Engineer: What is the target?

Analyst: It is YdaS, a Cro-superfamily DNA-binding transcriptional regulator from Sphingomonadaceae, possibly just one domain of it.

Engineer: The target sequence is: MNQKSPMVVTAPRIAEALGSQSALARLCGVSQQSVSKWVLRNKELPAEHVLAVEHATGISRHDLRPDIYPREASAAAGDDRIEGVRP

The starting binder, a nanobody, is: EVQLVESGGGLVQPGGSLRLSCAASGFTFSIYAIAWFRQAPGKEREGVSGINLRSGSTYYADSVKGRFTISSDNAKNTVYLQMNSLRPEDTAVYYCARLVGYSSSSLSPSRYLYWGKGTLVTVSS

Folding the sequences together gives this model.
């Protein structure tokens, strides 16, 4: 069985991993009130913040929004270069 | 993808030593913190030791200070936990994990998103 990252990493989990909702808000350039709403509703990270959060934290875009950045299980077959899907 | 693979667990007598390895791949090794956690049956997962690979700083839970040593081999993308003077209370599944790249000193499991599957350490006579 393939060992994969957690399925979808949603806003409450991101905030917990960063240590606070304030930290996530600063990272995304939004109000803490916005992050609080994301956390309360267990929302996926909004698409416009995915790459910035990935850059700052190392949380993969494929774990944050797999609907936008699907993981390709065999993308590296015969090629050692991995080209990320960009919006 | 981020992968962390632990090895080196086994059965050892009290007072013995064991070295665990955590082989890391799928990310830039030298800029993150990696930590060891353990979970004994019926207990919560607890932090053991961490290393910030960028700064070289190390951190230990009080219960293991002086007995355990964390280190890294950056050429092999591997973190080690040298466990000396082992006690039955050290019996647990040991996990390595990568810190989300915001803080380098936490031993709180909630700050870690990427985990290995664990390696069992049993300290018994």

Numbering is sequential along each chain. Where is the site?

Analyst: The nanobody sits against the target's helix around Arg13 to Ala17 and the stretch from Thr57 to Asp63. Its CDR3 loop makes nearly all the contacts, and its Tyr32, in CDR1, rests on the target's Gly58. All structures and outcomes here are computed, not measured. Each change is made to the nanobody and compared with the baseline, the best design so far.

Engineer: In CDR3, Ser110 touches the target's Glu16 and hydrogen-bonds through its backbone to Arg13. If built, would Ser110→Gln beat the baseline?

Analyst: Probably not; they are predicted to be even. Glutamine keeps both contacts, and any side chain could leave that backbone bond intact.

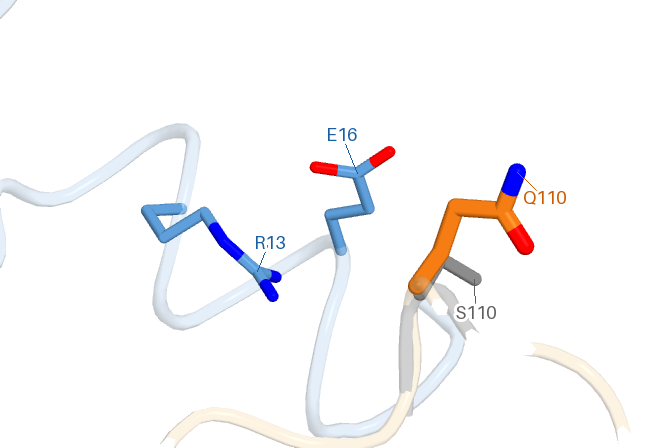
Ser110→Gln beside the target's Arg13 and Glu16, with the old side chain gray, the new one orange and target residues blue. Throughout, dashed lines are the polar contacts of just the one model drawn; the text follows the consensus of the predictions, so the two can differ.

Engineer: Leu113 lies against the target's Arg13, Ala17 and Ile59. Is Leu113→Ile bad news for binding?

Analyst: No, it's very good news in the prediction. Isoleucine keeps those contacts and also reaches the target's Val9. Branching closer to the backbone probably suits this largely hydrophobic patch. The baseline now carries Ile113.

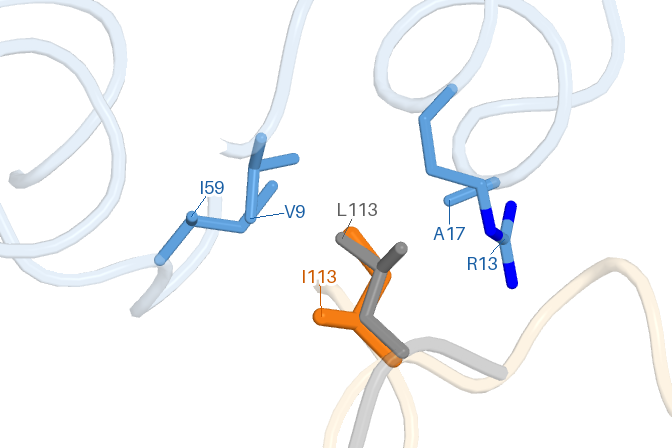
Leu113→Ile with the target's Val9, Arg13, Ala17 and Ile59.

Engineer: Arg111 rests on the target's Ala17 and hydrogen-bonds to its backbone. I'm deciding whether to order Arg111→Phe. Does it bind better or worse?

Analyst: Much worse; predicted binding drops, and no reliable pose emerges. A phenyl ring cannot donate that hydrogen bond, which may contribute.

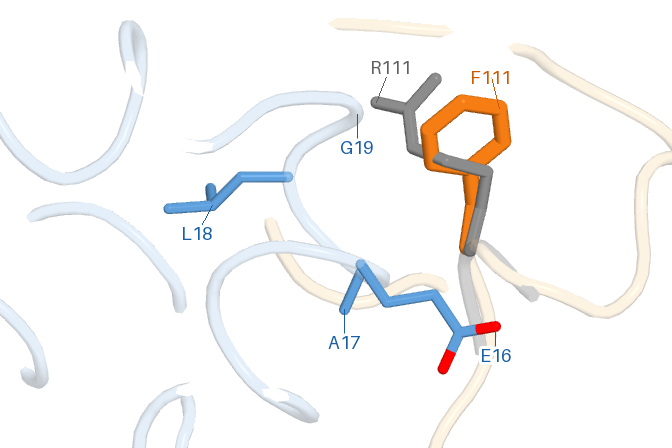
Arg111→Phe laid onto the earlier pose, near target residues Glu16 to Gly19.

Engineer: In this baseline, Tyr102 hydrogen-bonds to the backbone of the target's His55. Tag Tyr102→Asp as better, worse or tie.

Analyst: A predicted tie. Aspartate makes no lasting target contact, but the binder's Arg98 gains a hydrogen bond to the target's Thr57 backbone, perhaps compensating. Tyrosine stays.

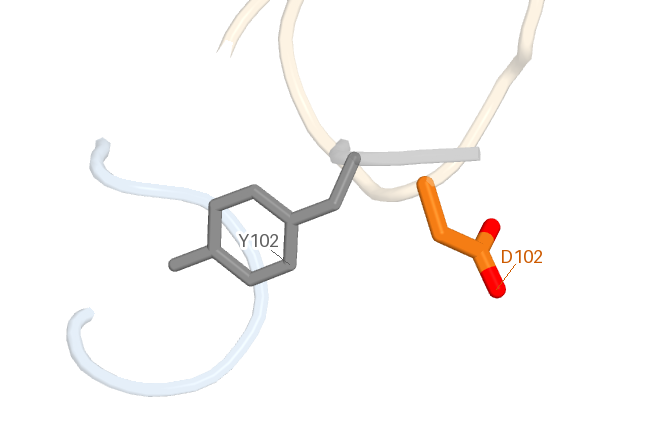
Tyr102→Asp, with the old binder laid onto the new pose and no target residue close enough to draw.

Engineer: Pro109 only grazes the target's Arg13. Would Pro109→Glu outdo the baseline?

Analyst: Probably not; it is expected to fall short. Glutamate also just brushes Arg13, so the contacts don't explain the loss. Proline's rigidity may help shape CDR3.

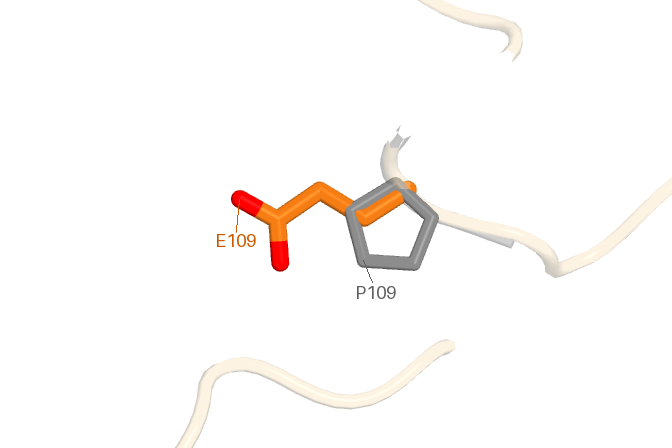
Pro109→Glu, with no target residue close enough to draw.

Engineer: Back to Ser110, which meets the target's Arg13 and Glu16. Does Ser110→Leu spell trouble?

Analyst: No, the prediction is neither good nor bad. Leucine preserves both contacts, and its hydrophobic bulk apparently gains nothing beside a charged glutamate.

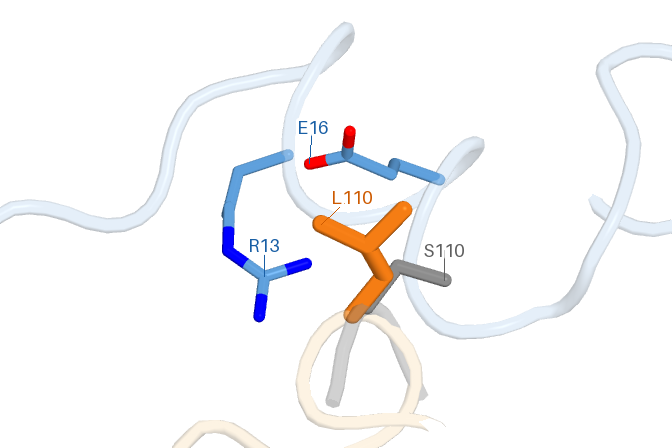
Ser110→Leu with the target's Arg13 and Glu16.

Engineer: Tyr114 leans on the target's Ile59 and Asp63, and hydrogen-bonds to both Asp63 and the Ser60 backbone. If I order Tyr114→Asn, do I get better or worse binding?

Analyst: Far worse, as modelled, with no trustworthy placement on the target. Asparagine is polar, but probably too short to cover Ile59 and reach those partners.

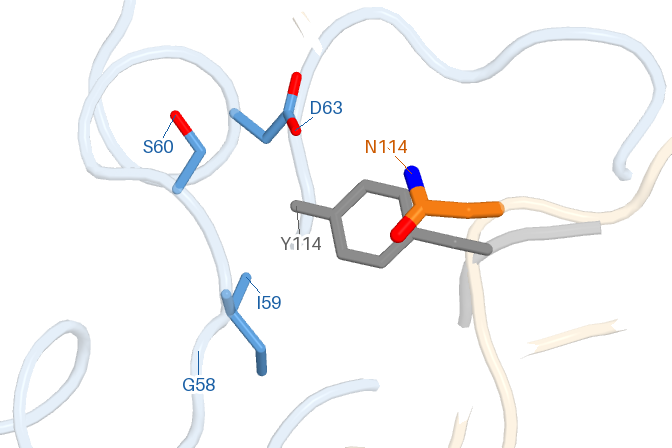
Tyr114→Asn laid onto the earlier pose, with the target's Gly58, Ile59, Ser60 and Asp63.

Engineer: Tyr114→Phe keeps the ring that lies on the target's Ile59 and removes the hydroxyl. Better, worse or tie?

Analyst: Worse, by a wide predicted margin, and again the pose is uncertain. Taken with asparagine, this suggests the site needs a hydroxyl held at the end of a ring, within reach of Ser60 and Asp63.

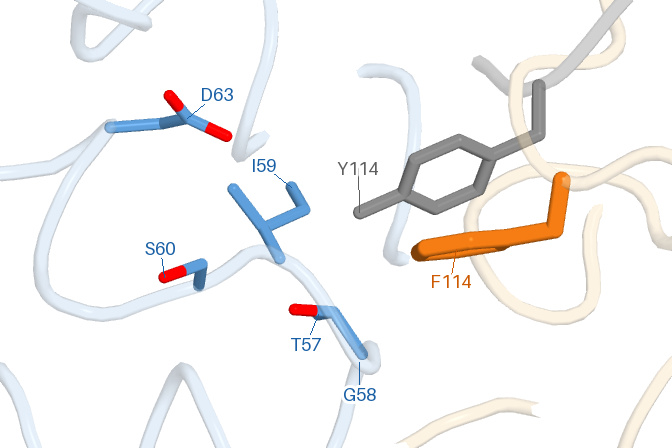
Tyr114→Phe with target residues Thr57 to Ser60 and Asp63.

Engineer: Ile113 nestles among the target's Val9, Arg13, Ala17 and Ile59. Suppose Ile113→Trp were built. Would it beat the baseline?

Analyst: Probably not; it falls far short in the prediction and finds no dependable pose. A space that distinguishes leucine from isoleucine is likely too snug for an indole.

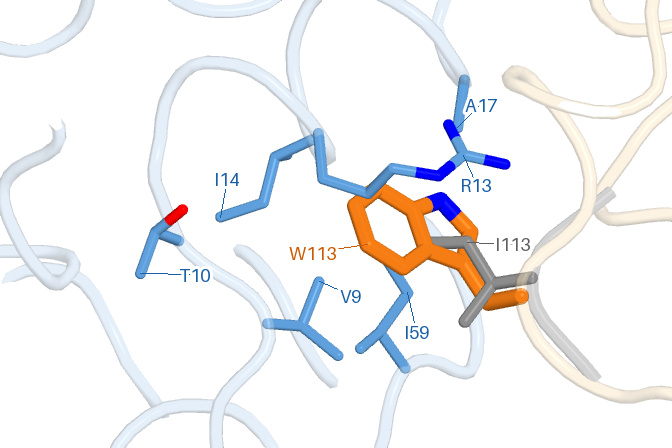
Ile113→Trp laid onto the earlier pose, amid the target's Val9, Thr10, Arg13, Ile14, Ala17 and Ile59.

Engineer: With Ile113 in place, Ser110 still contacts the target's Arg13 and Glu16. Is Ser110→Gln bad news in this background?

Analyst: No, it is again predicted to be neutral. Both contacts persist, so the nearby isoleucine seems to open no new role for glutamine.

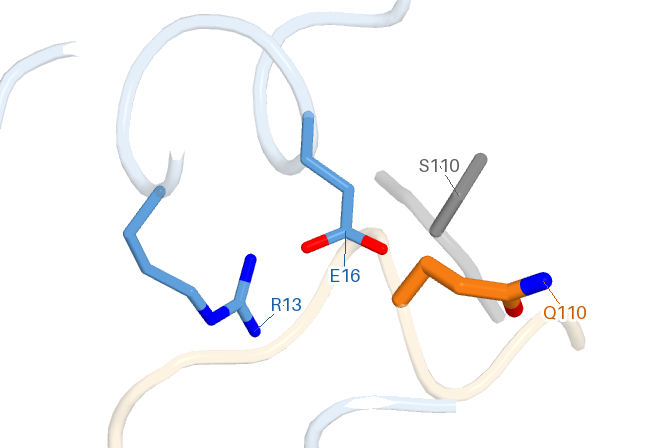
Ser110→Gln with the target's Arg13 and Glu16.

Engineer: Tyr112 hydrogen-bonds to the target's Arg13 through its own backbone. Before I order Tyr112→Ser, is it better or worse?

Analyst: Much worse; computed binding drops. That bond survives, but the pose shifts. The binder's Gly101 loses its backbone hydrogen bond to the target's Thr57, and Tyr102 loses its bond to His55. The ring of Tyr112 may brace CDR3, positioning contacts elsewhere in the loop.

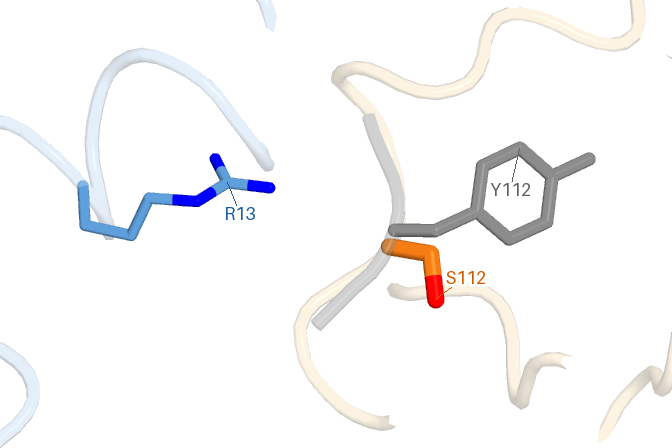
Tyr112→Ser with the target's Arg13.

Engineer: Ser110→Arg puts a positive charge where serine touches the target's Glu16. Which tag does it get?

Analyst: Tie, according to the prediction. Arginine keeps the existing contacts and adds a salt bridge to Glu16. Water may compete for that pair, leaving little net gain. Serine stays.

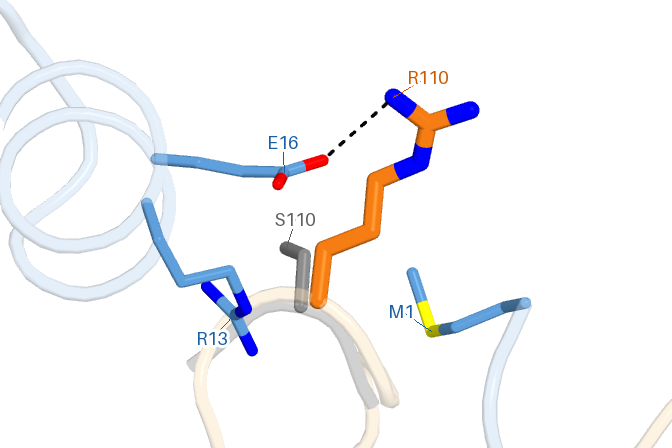
Ser110→Arg with the target's Met1, Arg13 and Glu16.

Engineer: Tyr102 still bonds to the target's His55 backbone. Would Tyr102→Phe come out ahead of the baseline?

Analyst: Probably not; it is predicted to fall well behind, without a convincing pose. Losing the His55 bond cannot be the whole reason, because aspartate loses it too and ties. This pose may prefer a polar group here, but the contacts don't settle it.

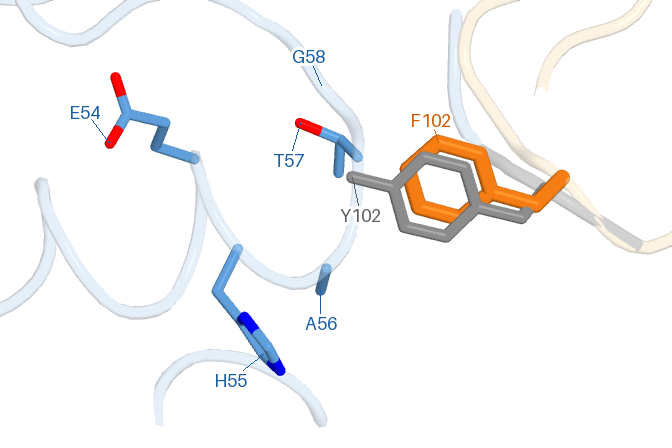
Tyr102→Phe laid onto the earlier pose, beside target residues Glu54 to Gly58.

Engineer: Arg111 packs against the target's Ala17 and bonds to its backbone. Is Arg111→Asn bad news?

Analyst: Yes, very bad news for predicted binding, and no clear pose forms. Asparagine can donate hydrogen bonds, yet fares poorly like phenylalanine. Arginine's reach, flexibility or charge probably matters.

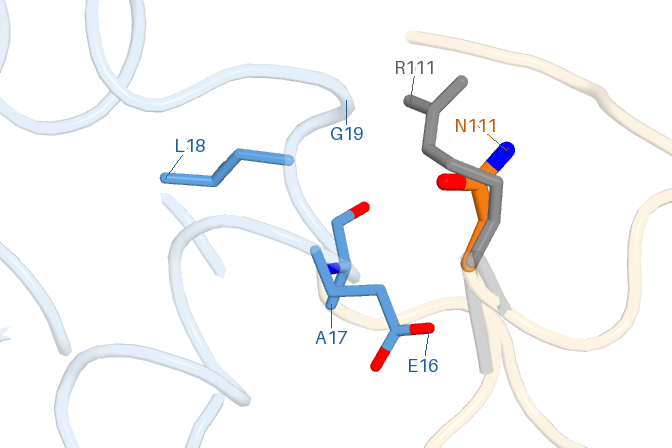
Arg111→Asn laid onto the earlier pose, near target residues Glu16 to Gly19.

Engineer: Gly101 shares a backbone-to-backbone hydrogen bond with the target's Thr57. I'm weighing an order for Gly101→Arg. Better or worse?

Analyst: Much better; predicted binding improves. Arginine keeps the bond and also packs against Thr57. The binder's Tyr102 gives up His55 and settles on the target's Leu18 and Leu27. The gain plausibly comes from this added packing and a less flexible loop, since no new salt bridge appears. Arg101 joins the baseline.

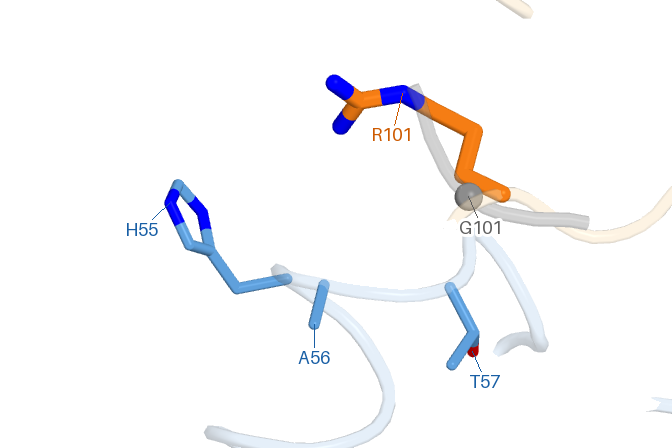
Gly101→Arg with the target's His55, Ala56 and Thr57.

Engineer: On that baseline, Ser110 retains its contacts with the target's Arg13 and Glu16. Tag Ser110→Asn.

Analyst: A computed tie. Asparagine makes the same contacts, as do glutamine, leucine and arginine, suggesting that the backbone does the work here. Serine stays.

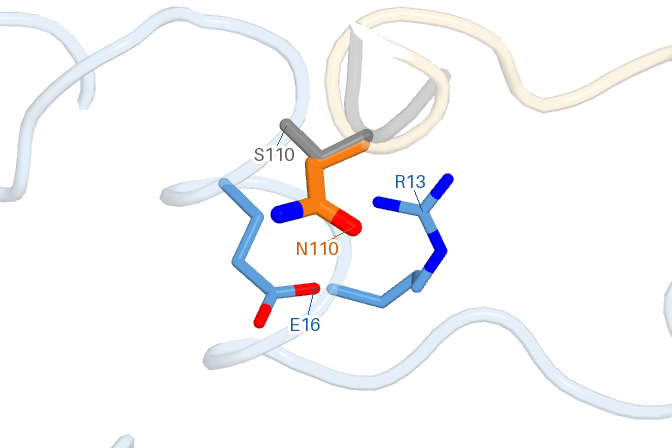
Ser110→Asn with the target's Arg13 and Glu16.

Engineer: Which design is best overall?

Analyst: The one carrying Leu113→Ile and Gly101→Arg, which has a confidently modelled interface and is predicted to bind far better than the start. Its sequence is: EVQLVESGGGLVQPGGSLRLSCAASGFTFSIYAIAWFRQAPGKEREGVSGINLRSGSTYYADSVKGRFTISSDNAKNTVYLQMNSLRPEDTAVYYCARLVRYSSSSLSPSRYIYWGKGTLVTVSS

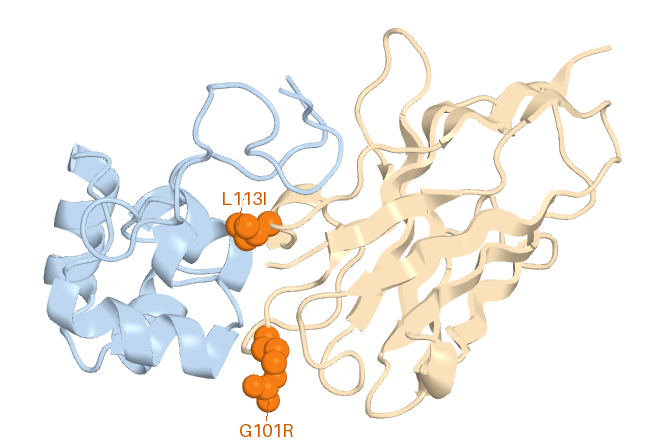
The final complex, with the target pale blue, the binder pale orange and the changed side chains as orange spheres.

Engineer: So what does this target want from a binder?

Analyst: The predictions favor a CDR3 that spans both parts of the site. At binder position 113, they favor compact, branched isoleucine against the target's Val9, Arg13, Ala17 and Ile59. At 114, they favor tyrosine, covering Ile59 and bonding to Ser60 and Asp63. Arginine suits 101, against Thr57, with Tyr102 on the target's two leucines. It also suits 111, against Ala17 and Gly19, although its hydrogen bond is absent from the final model.

Pro109 and Tyr112 are worth keeping, probably for loop shape, while 110 accepts every side chain tried without benefit. The predictions argue against tryptophan at 113, phenylalanine or asparagine at 111 or 114, serine at 112, glutamate at 109 and, at least alongside Gly101, phenylalanine at 102.